Reading the interface of a minibinder for dihydrofolate reductase

The binder covers a surface of loops and helices on dihydrofolate reductase from Legionellales, where hydrophobic side chains lie among polar and charged ones. It is a minibinder of 92 residues. All structures and binding effects described here come from computer prediction, not from experiment.

Target sequence: MTTISLIAAIDESGGLGINNQLLCHLPADLQHFKSITMGKPIIMGRKTFDSIGKPLPGRLNIVLSRSLSFIDGVHVLDSLEKAIEYTAGHDEIMIIGGAVLFNDAIDKASSLYITHIHHQFAADVFFPKIDKSVWHCQNEQFRHQDEKNKHDMTFCFYERKH

Starting binder: GIVHIRARYPDDSTKEAVIDLDERTVDITTTYYLEPGGPPEQTFRTFPLPEDFDLEELKENPNYANALLSAWAGPTEVELTDPDGNEYIFEY

Mutations are always in the binder. Each variant is built from and compared with the current lead, the best design so far, which at first is the starting binder.

1. Problem: What does K15M do in strand 2? Solution: Predicted binding is far weaker, and the starting binder remains the current lead. K15 hydrogen bonds to the backbone of target I52, whereas the methionine variant cannot be placed reliably on the target. Methionine has similar reach but no amino group, so losing that bond is a plausible cause.

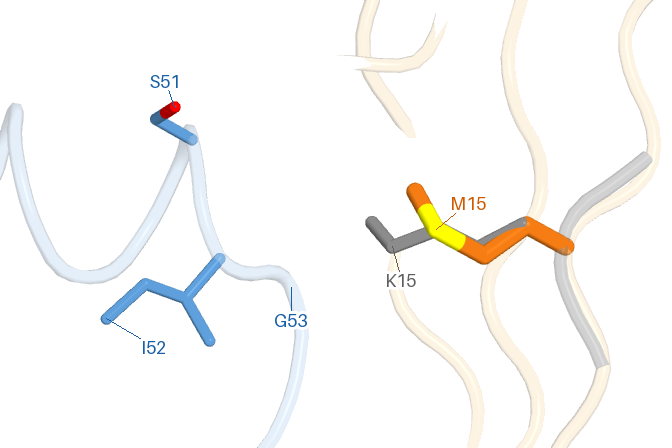
K15M laid onto the earlier pose, with the old side chain in gray, the new one in orange and target S51, I52 and G53 in blue. These views use one predicted model apiece and draw its polar contacts as dashes; some don't hold up in repeat predictions, and the text doesn't count them.

2. Problem: How does A67L in helix 2 fare? Solution: Predicted affinity increases, and this variant becomes the current lead. Alanine rests against target H25, while leucine contacts target L22, L23 and C24 and hydrogen bonds through its own backbone to target Q21. The larger side chain probably buries more of this hydrophobic loop.

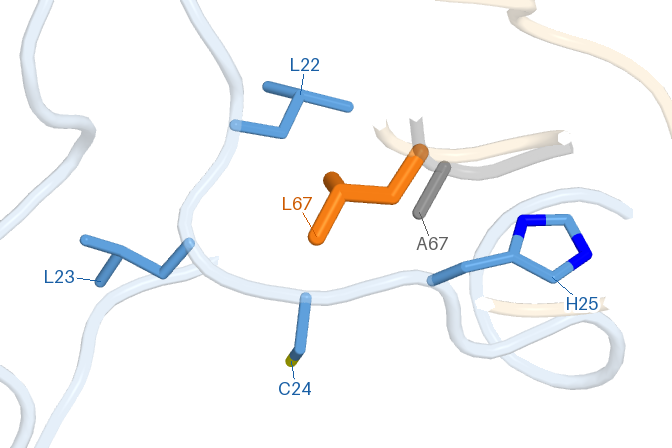
A67L beside target L22, L23, C24 and H25.

3. Problem: What follows from L68Q, one step along the helix? Solution: A large predicted loss, so leucine stays. Glutamine keeps the bond from its backbone to target Q21, adds one to the backbone of target N20 and touches target Q21 and S51. However, the binder shifts, gaining some contacts but losing others, including hydrogen bonds from N63 and N66 to target K148 and H25. New local bonds may not repay a disturbed overall fit.

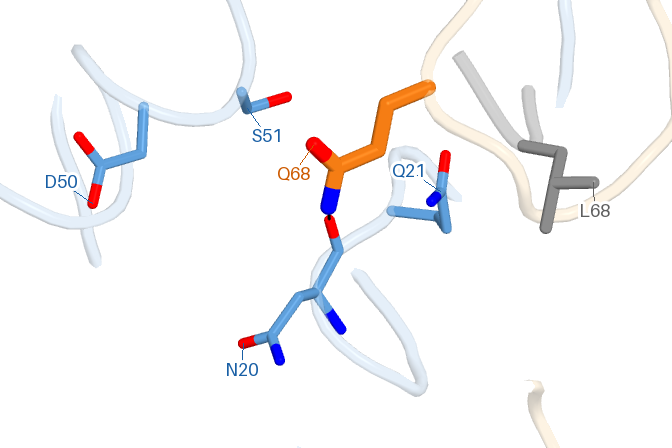
L68Q near target N20, Q21, D50 and S51, with the old binder laid onto the new pose.

4. Problem: What happens when W72Y exchanges one aromatic loop residue for another? Solution: The mutation is predicted to be tolerated, with little change, and is not carried forward. Tryptophan sits among target L22, F33, T48 and I52. Tyrosine keeps target F33 and I52 and reaches target L56, while binder L67 loses its backbone hydrogen bond. Either ring appears to suit this largely hydrophobic pocket.

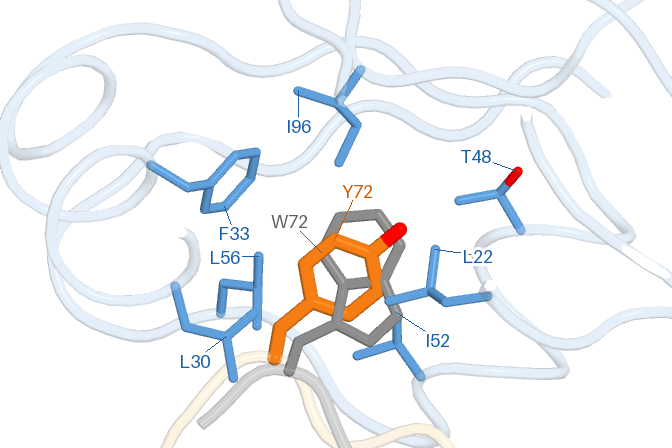
W72Y among target L22, L30, F33, T48, I52, L56 and I96.

5. Problem: What is the effect of S70P in the same loop? Solution: The variant is a much poorer predicted binder and is set aside. Serine lies against target S51, but proline meets target L22, which binder L67 no longer touches. Binder D11 and E41 also lose packing contacts. Proline restricts the backbone and may bend the loop out of a useful shape.

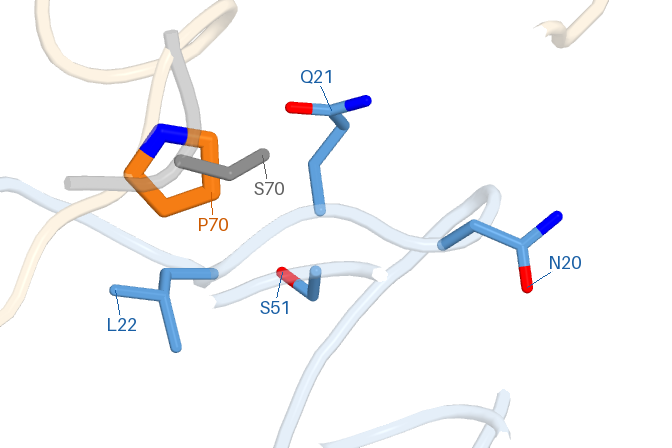
S70P with target N20, Q21, L22 and S51.

6. Problem: How does helix 2 respond to L68T? Solution: Predicted affinity decreases sharply, leaving the current lead in place. The backbone of L68 bonds to target Q21, but with threonine no dependable binding arrangement emerges. Threonine branches close to the backbone and favors helices less than leucine does, which could unsettle this segment.

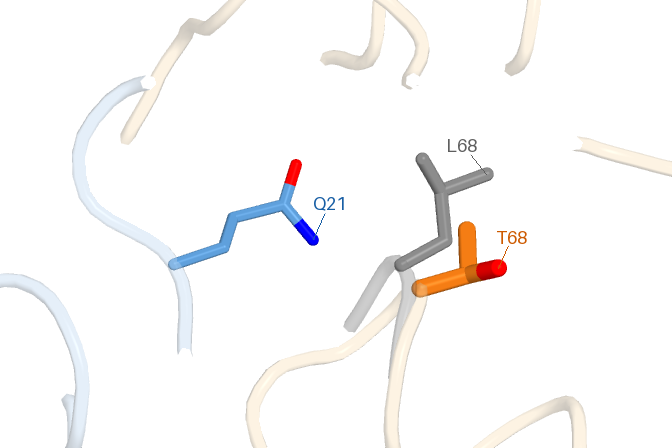
L68T next to target Q21.

7. Problem: What comes of pairing L68A in helix 2 with the loop mutation A73I? Solution: The pair is predicted to be very damaging, and neither is kept. A68 only grazes target Q21 and S51, without the former hydrogen bond. Position 73 trades faint contact with target H25 and L30 for packing against target L56. Binder W72 gains a bond to target S51, while L67 loses touch with target L22. Neither mutation can be blamed separately.

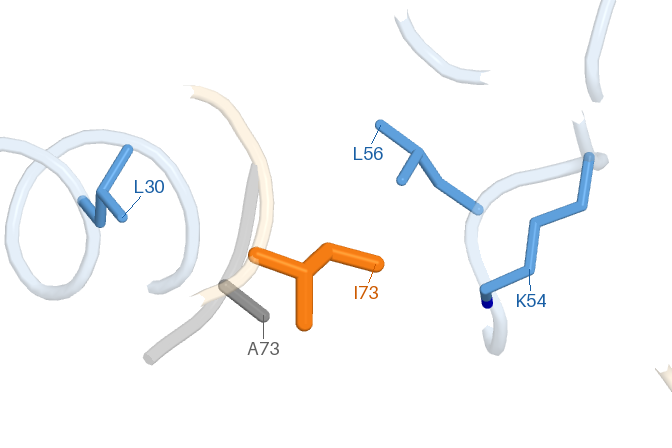
A73I near target L30, K54 and L56.

8. Problem: Where does L68P leave the design? Solution: Predicted binding is much weaker, so L68 is retained. The variant has no convincing position on the target, where leucine had its backbone bond to target Q21. Proline lacks a backbone amide hydrogen and often distorts helices. Since chemically different replacements also lose, leucine itself may help hold helix 2 in place.

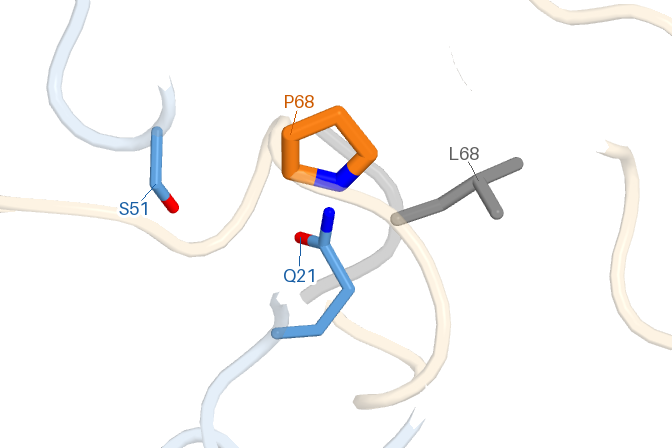
L68P beside target Q21 and S51.

9. Problem: What does the charge reversal E41K do in strand 4? Solution: It brings a predicted gain and joins A67L in the current lead. Glutamate holds a negative charge close to the negative target D72. Lysine keeps the packing there and forms a salt bridge. Turning repulsion into attraction is the likely benefit, even though L67 loses its backbone bond to target Q21.

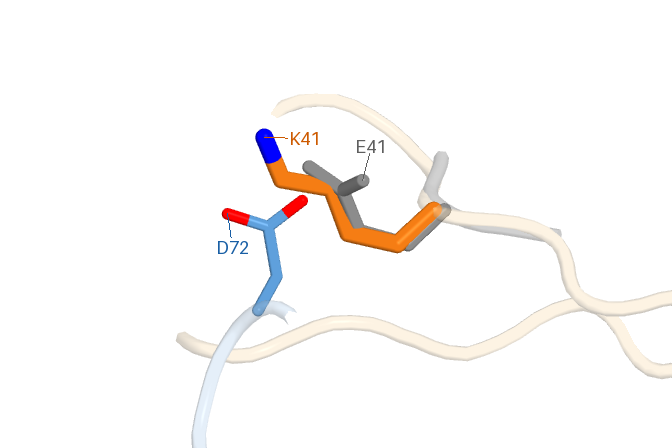
E41K facing target D72.

10. Problem: With K41 present, what does the reversal L67A do? Solution: Predicted affinity decreases, and leucine is kept. Alanine touches target C24 and H25 but gives up target L22 and L23. Binder F47 and W72 gain contacts with target Q21 and L56, respectively, apparently too little to replace the hydrophobic coverage.

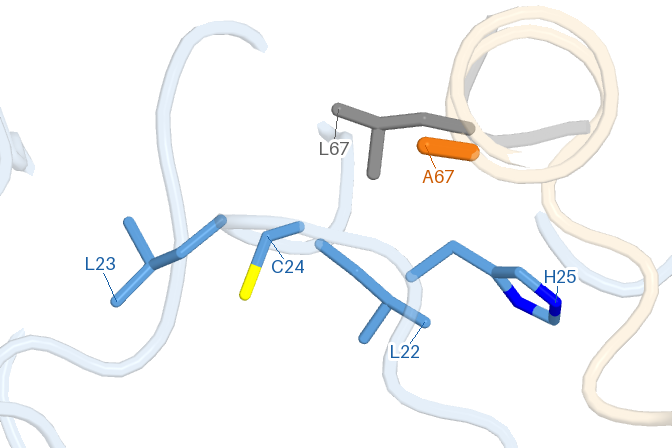
L67A against target L22, L23, C24 and H25.

11. Problem: How does K15M behave now that L67 and K41 are in place? Solution: It gives a poorer predicted binder and is not adopted. Methionine merely brushes target I52, whose backbone lysine had bonded. Binder S13 and S70 gain hydrogen bonds to target K54 and S51, and R45 moves its bond from target N20 to D50. These adjustments seem not to make up for the lysine.

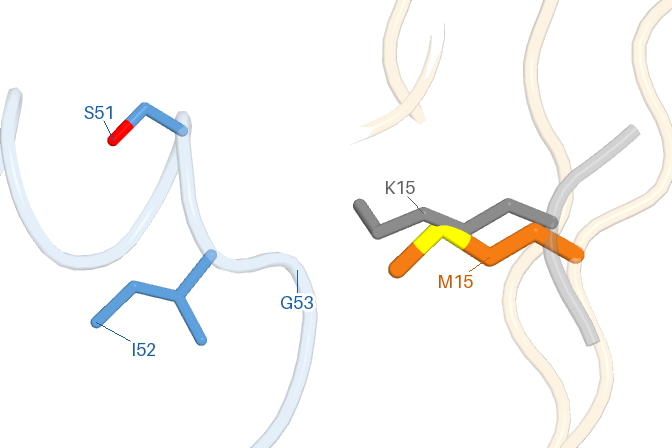
K15M alongside target S51, I52 and G53.

12. Problem: What results from combining K15R with L67A? Solution: The predicted loss is large, and the current lead stands. Arginine preserves the bond to the backbone of target I52, alanine again gives up target L22 and L23, and binder F47 gains contact with target Q21. Because L67A alone costs less, arginine probably adds a penalty, though the contacts do not show why.

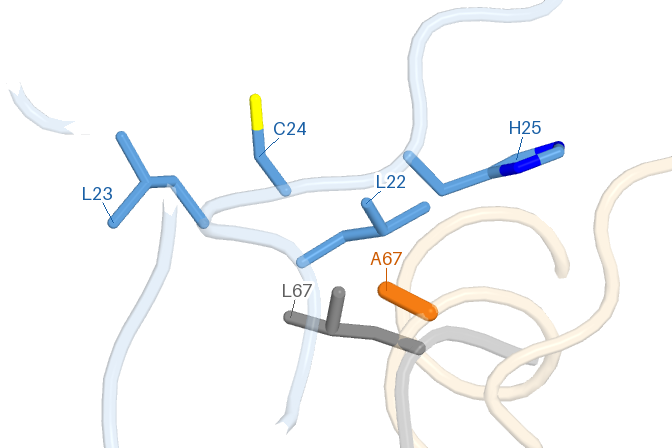
The L67A mutation of this pair, with target L22, L23, C24 and H25.

13. Problem: How does Y32L in strand 3 turn out? Solution: Predicted affinity decreases steeply, so tyrosine stays. Y32 lies against target K54 and P55 and hydrogen bonds to the backbone of target D72. With leucine, the modelled complex becomes uncertain. Leucine is hydrophobic but offers neither the flat ring nor the hydroxyl, and both may matter here.

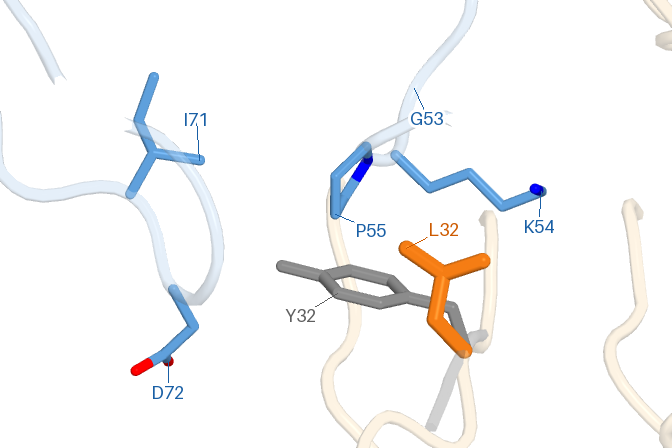
Y32L laid onto the earlier pose, near target K54, P55 and D72.

14. Problem: What do G74V in a loop and T76L in strand 5 do together? Solution: They make a better predicted binder, and both enter the current lead. Glycine scarcely reaches target L30, whereas valine sits against target P27 and L30. Position 76 has no lasting target contact before or after, and L68 loses its backbone bond to target Q21. The new hydrophobic contact is a tempting explanation, but neither mutation is tested alone.

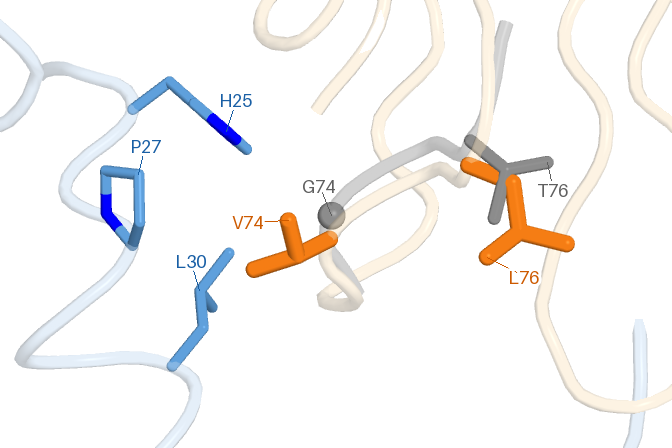
G74V and T76L, with target H25, P27 and L30.

15. Problem: What happens when Y32H puts a different ring in strand 3? Solution: It is predicted to be highly damaging and is dropped. Tyrosine's contacts with target K54, P55 and D72 give way to a complex with no trustworthy placement. Histidine is shorter and more polar, so together with Y32L this suggests that the site needs tyrosine's size and reach.

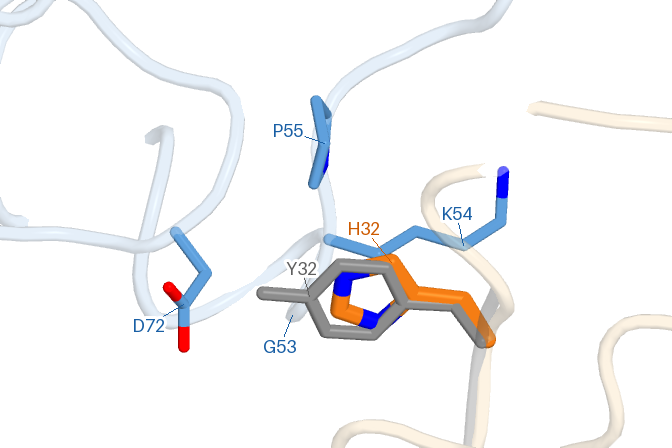
Y32H laid onto the earlier pose, beside target G53, K54, P55 and D72.

16. Problem: What does adding a charge through the loop mutation P10E do? Solution: Predicted binding is about the same, and the current lead keeps proline. P10 makes no consistent contact with the target, while glutamate forms a salt bridge with target K34. The cost of drawing charged groups out of water may cancel their attraction.

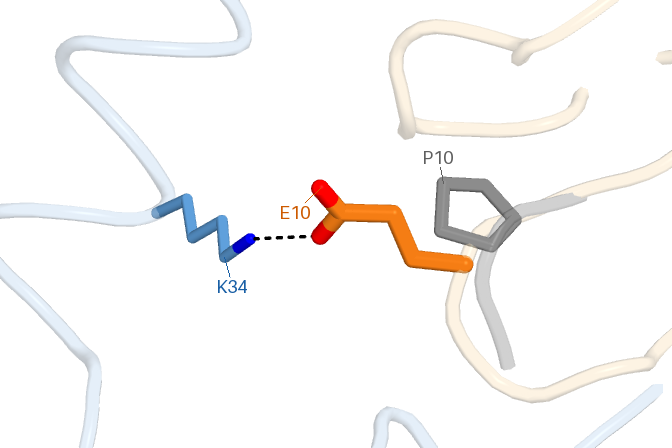
P10E and target K34.

17. Problem: How does F47I in strand 4 compare? Solution: Predicted affinity is essentially unchanged, and the mutation is not taken up. Both side chains only skim target Q21, which may explain the indifference. Elsewhere, binder L68 regains its bond to target Q21, while Y32 loses its hydrogen bond to target D72 and K41 its packing there.

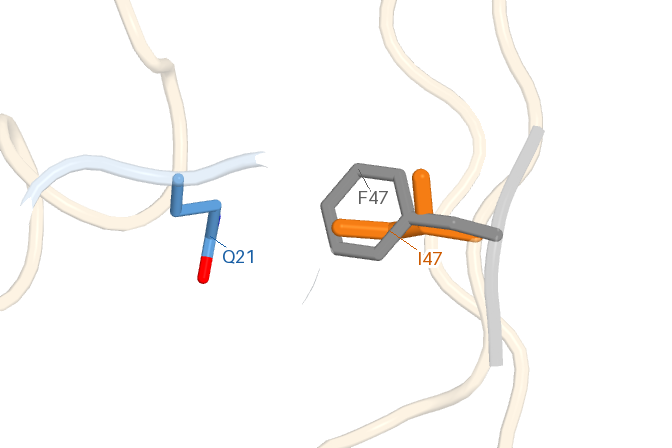
F47I near target Q21.

18. Problem: What is the consequence of the loop mutation D11T? Solution: Predicted binding is far weaker, so aspartate remains. D11 forms a salt bridge with target K54 and touches target P57, but the threonine variant finds no reliable seat on the target. A neutral side chain cannot pair with the lysine's charge, which probably removes an anchor.

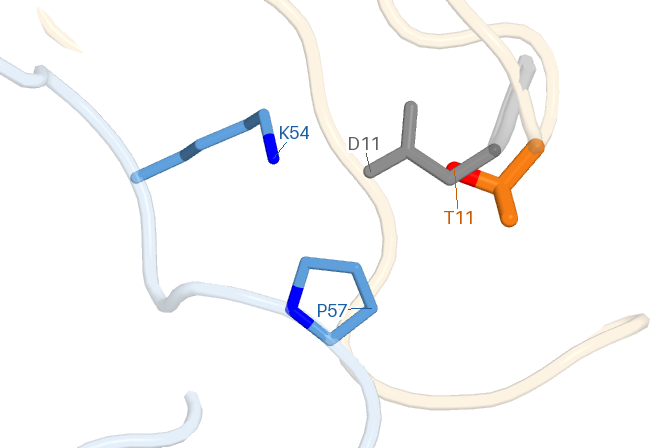
D11T laid onto the earlier pose, with target K54 and P57.

The best design overall is variant 14, which carries A67L, E41K, G74V and T76L. It is a far better predicted binder than the start, and its interface is modelled with confidence.

Final binder: GIVHIRARYPDDSTKEAVIDLDERTVDITTTYYLEPGGPPKQTFRTFPLPEDFDLEELKENPNYANLLLSAWAVPLEVELTDPDGNEYIFEY

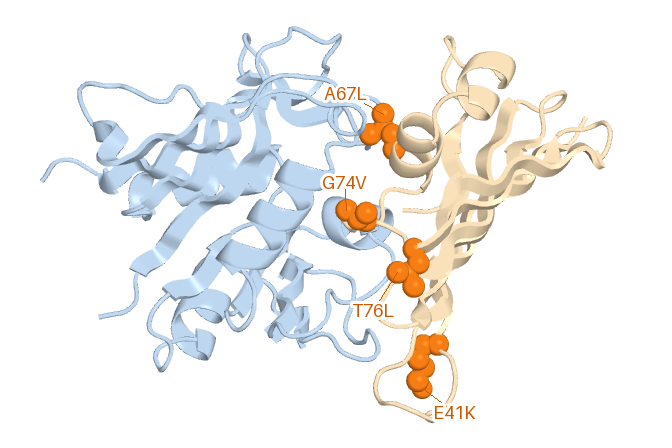
The whole final complex, with the target in pale blue, the binder in pale orange and side chains that differ from the start as orange spheres.

Along the target stretch from I52 to P57, the predictions favor specific polar partners: aspartate at binder position 11 for target K54, lysine at 15 for the backbone of target I52, and tyrosine at 32 to span target K54, P55 and D72. Target D72 is better matched by a positive charge at binder position 41 than by a negative one.

On the hydrophobic surfaces, they favor leucine at binder position 67 against target L22, L23 and C24, and a large aromatic at 72, either tryptophan or tyrosine, near target F33 and I52. Binder V74, which covers target P27 and L30, is favored in company with L76. Binder L68 and S70 are best retained, perhaps for the local shape they support.

The changes to avoid, by these predictions, are proline at binder position 68 or 70, a polar residue at 68, smaller side chains at 32 or 67, and loss of the charge at 11 or 15. An added salt bridge or hydrogen bond does not by itself ensure stronger predicted binding.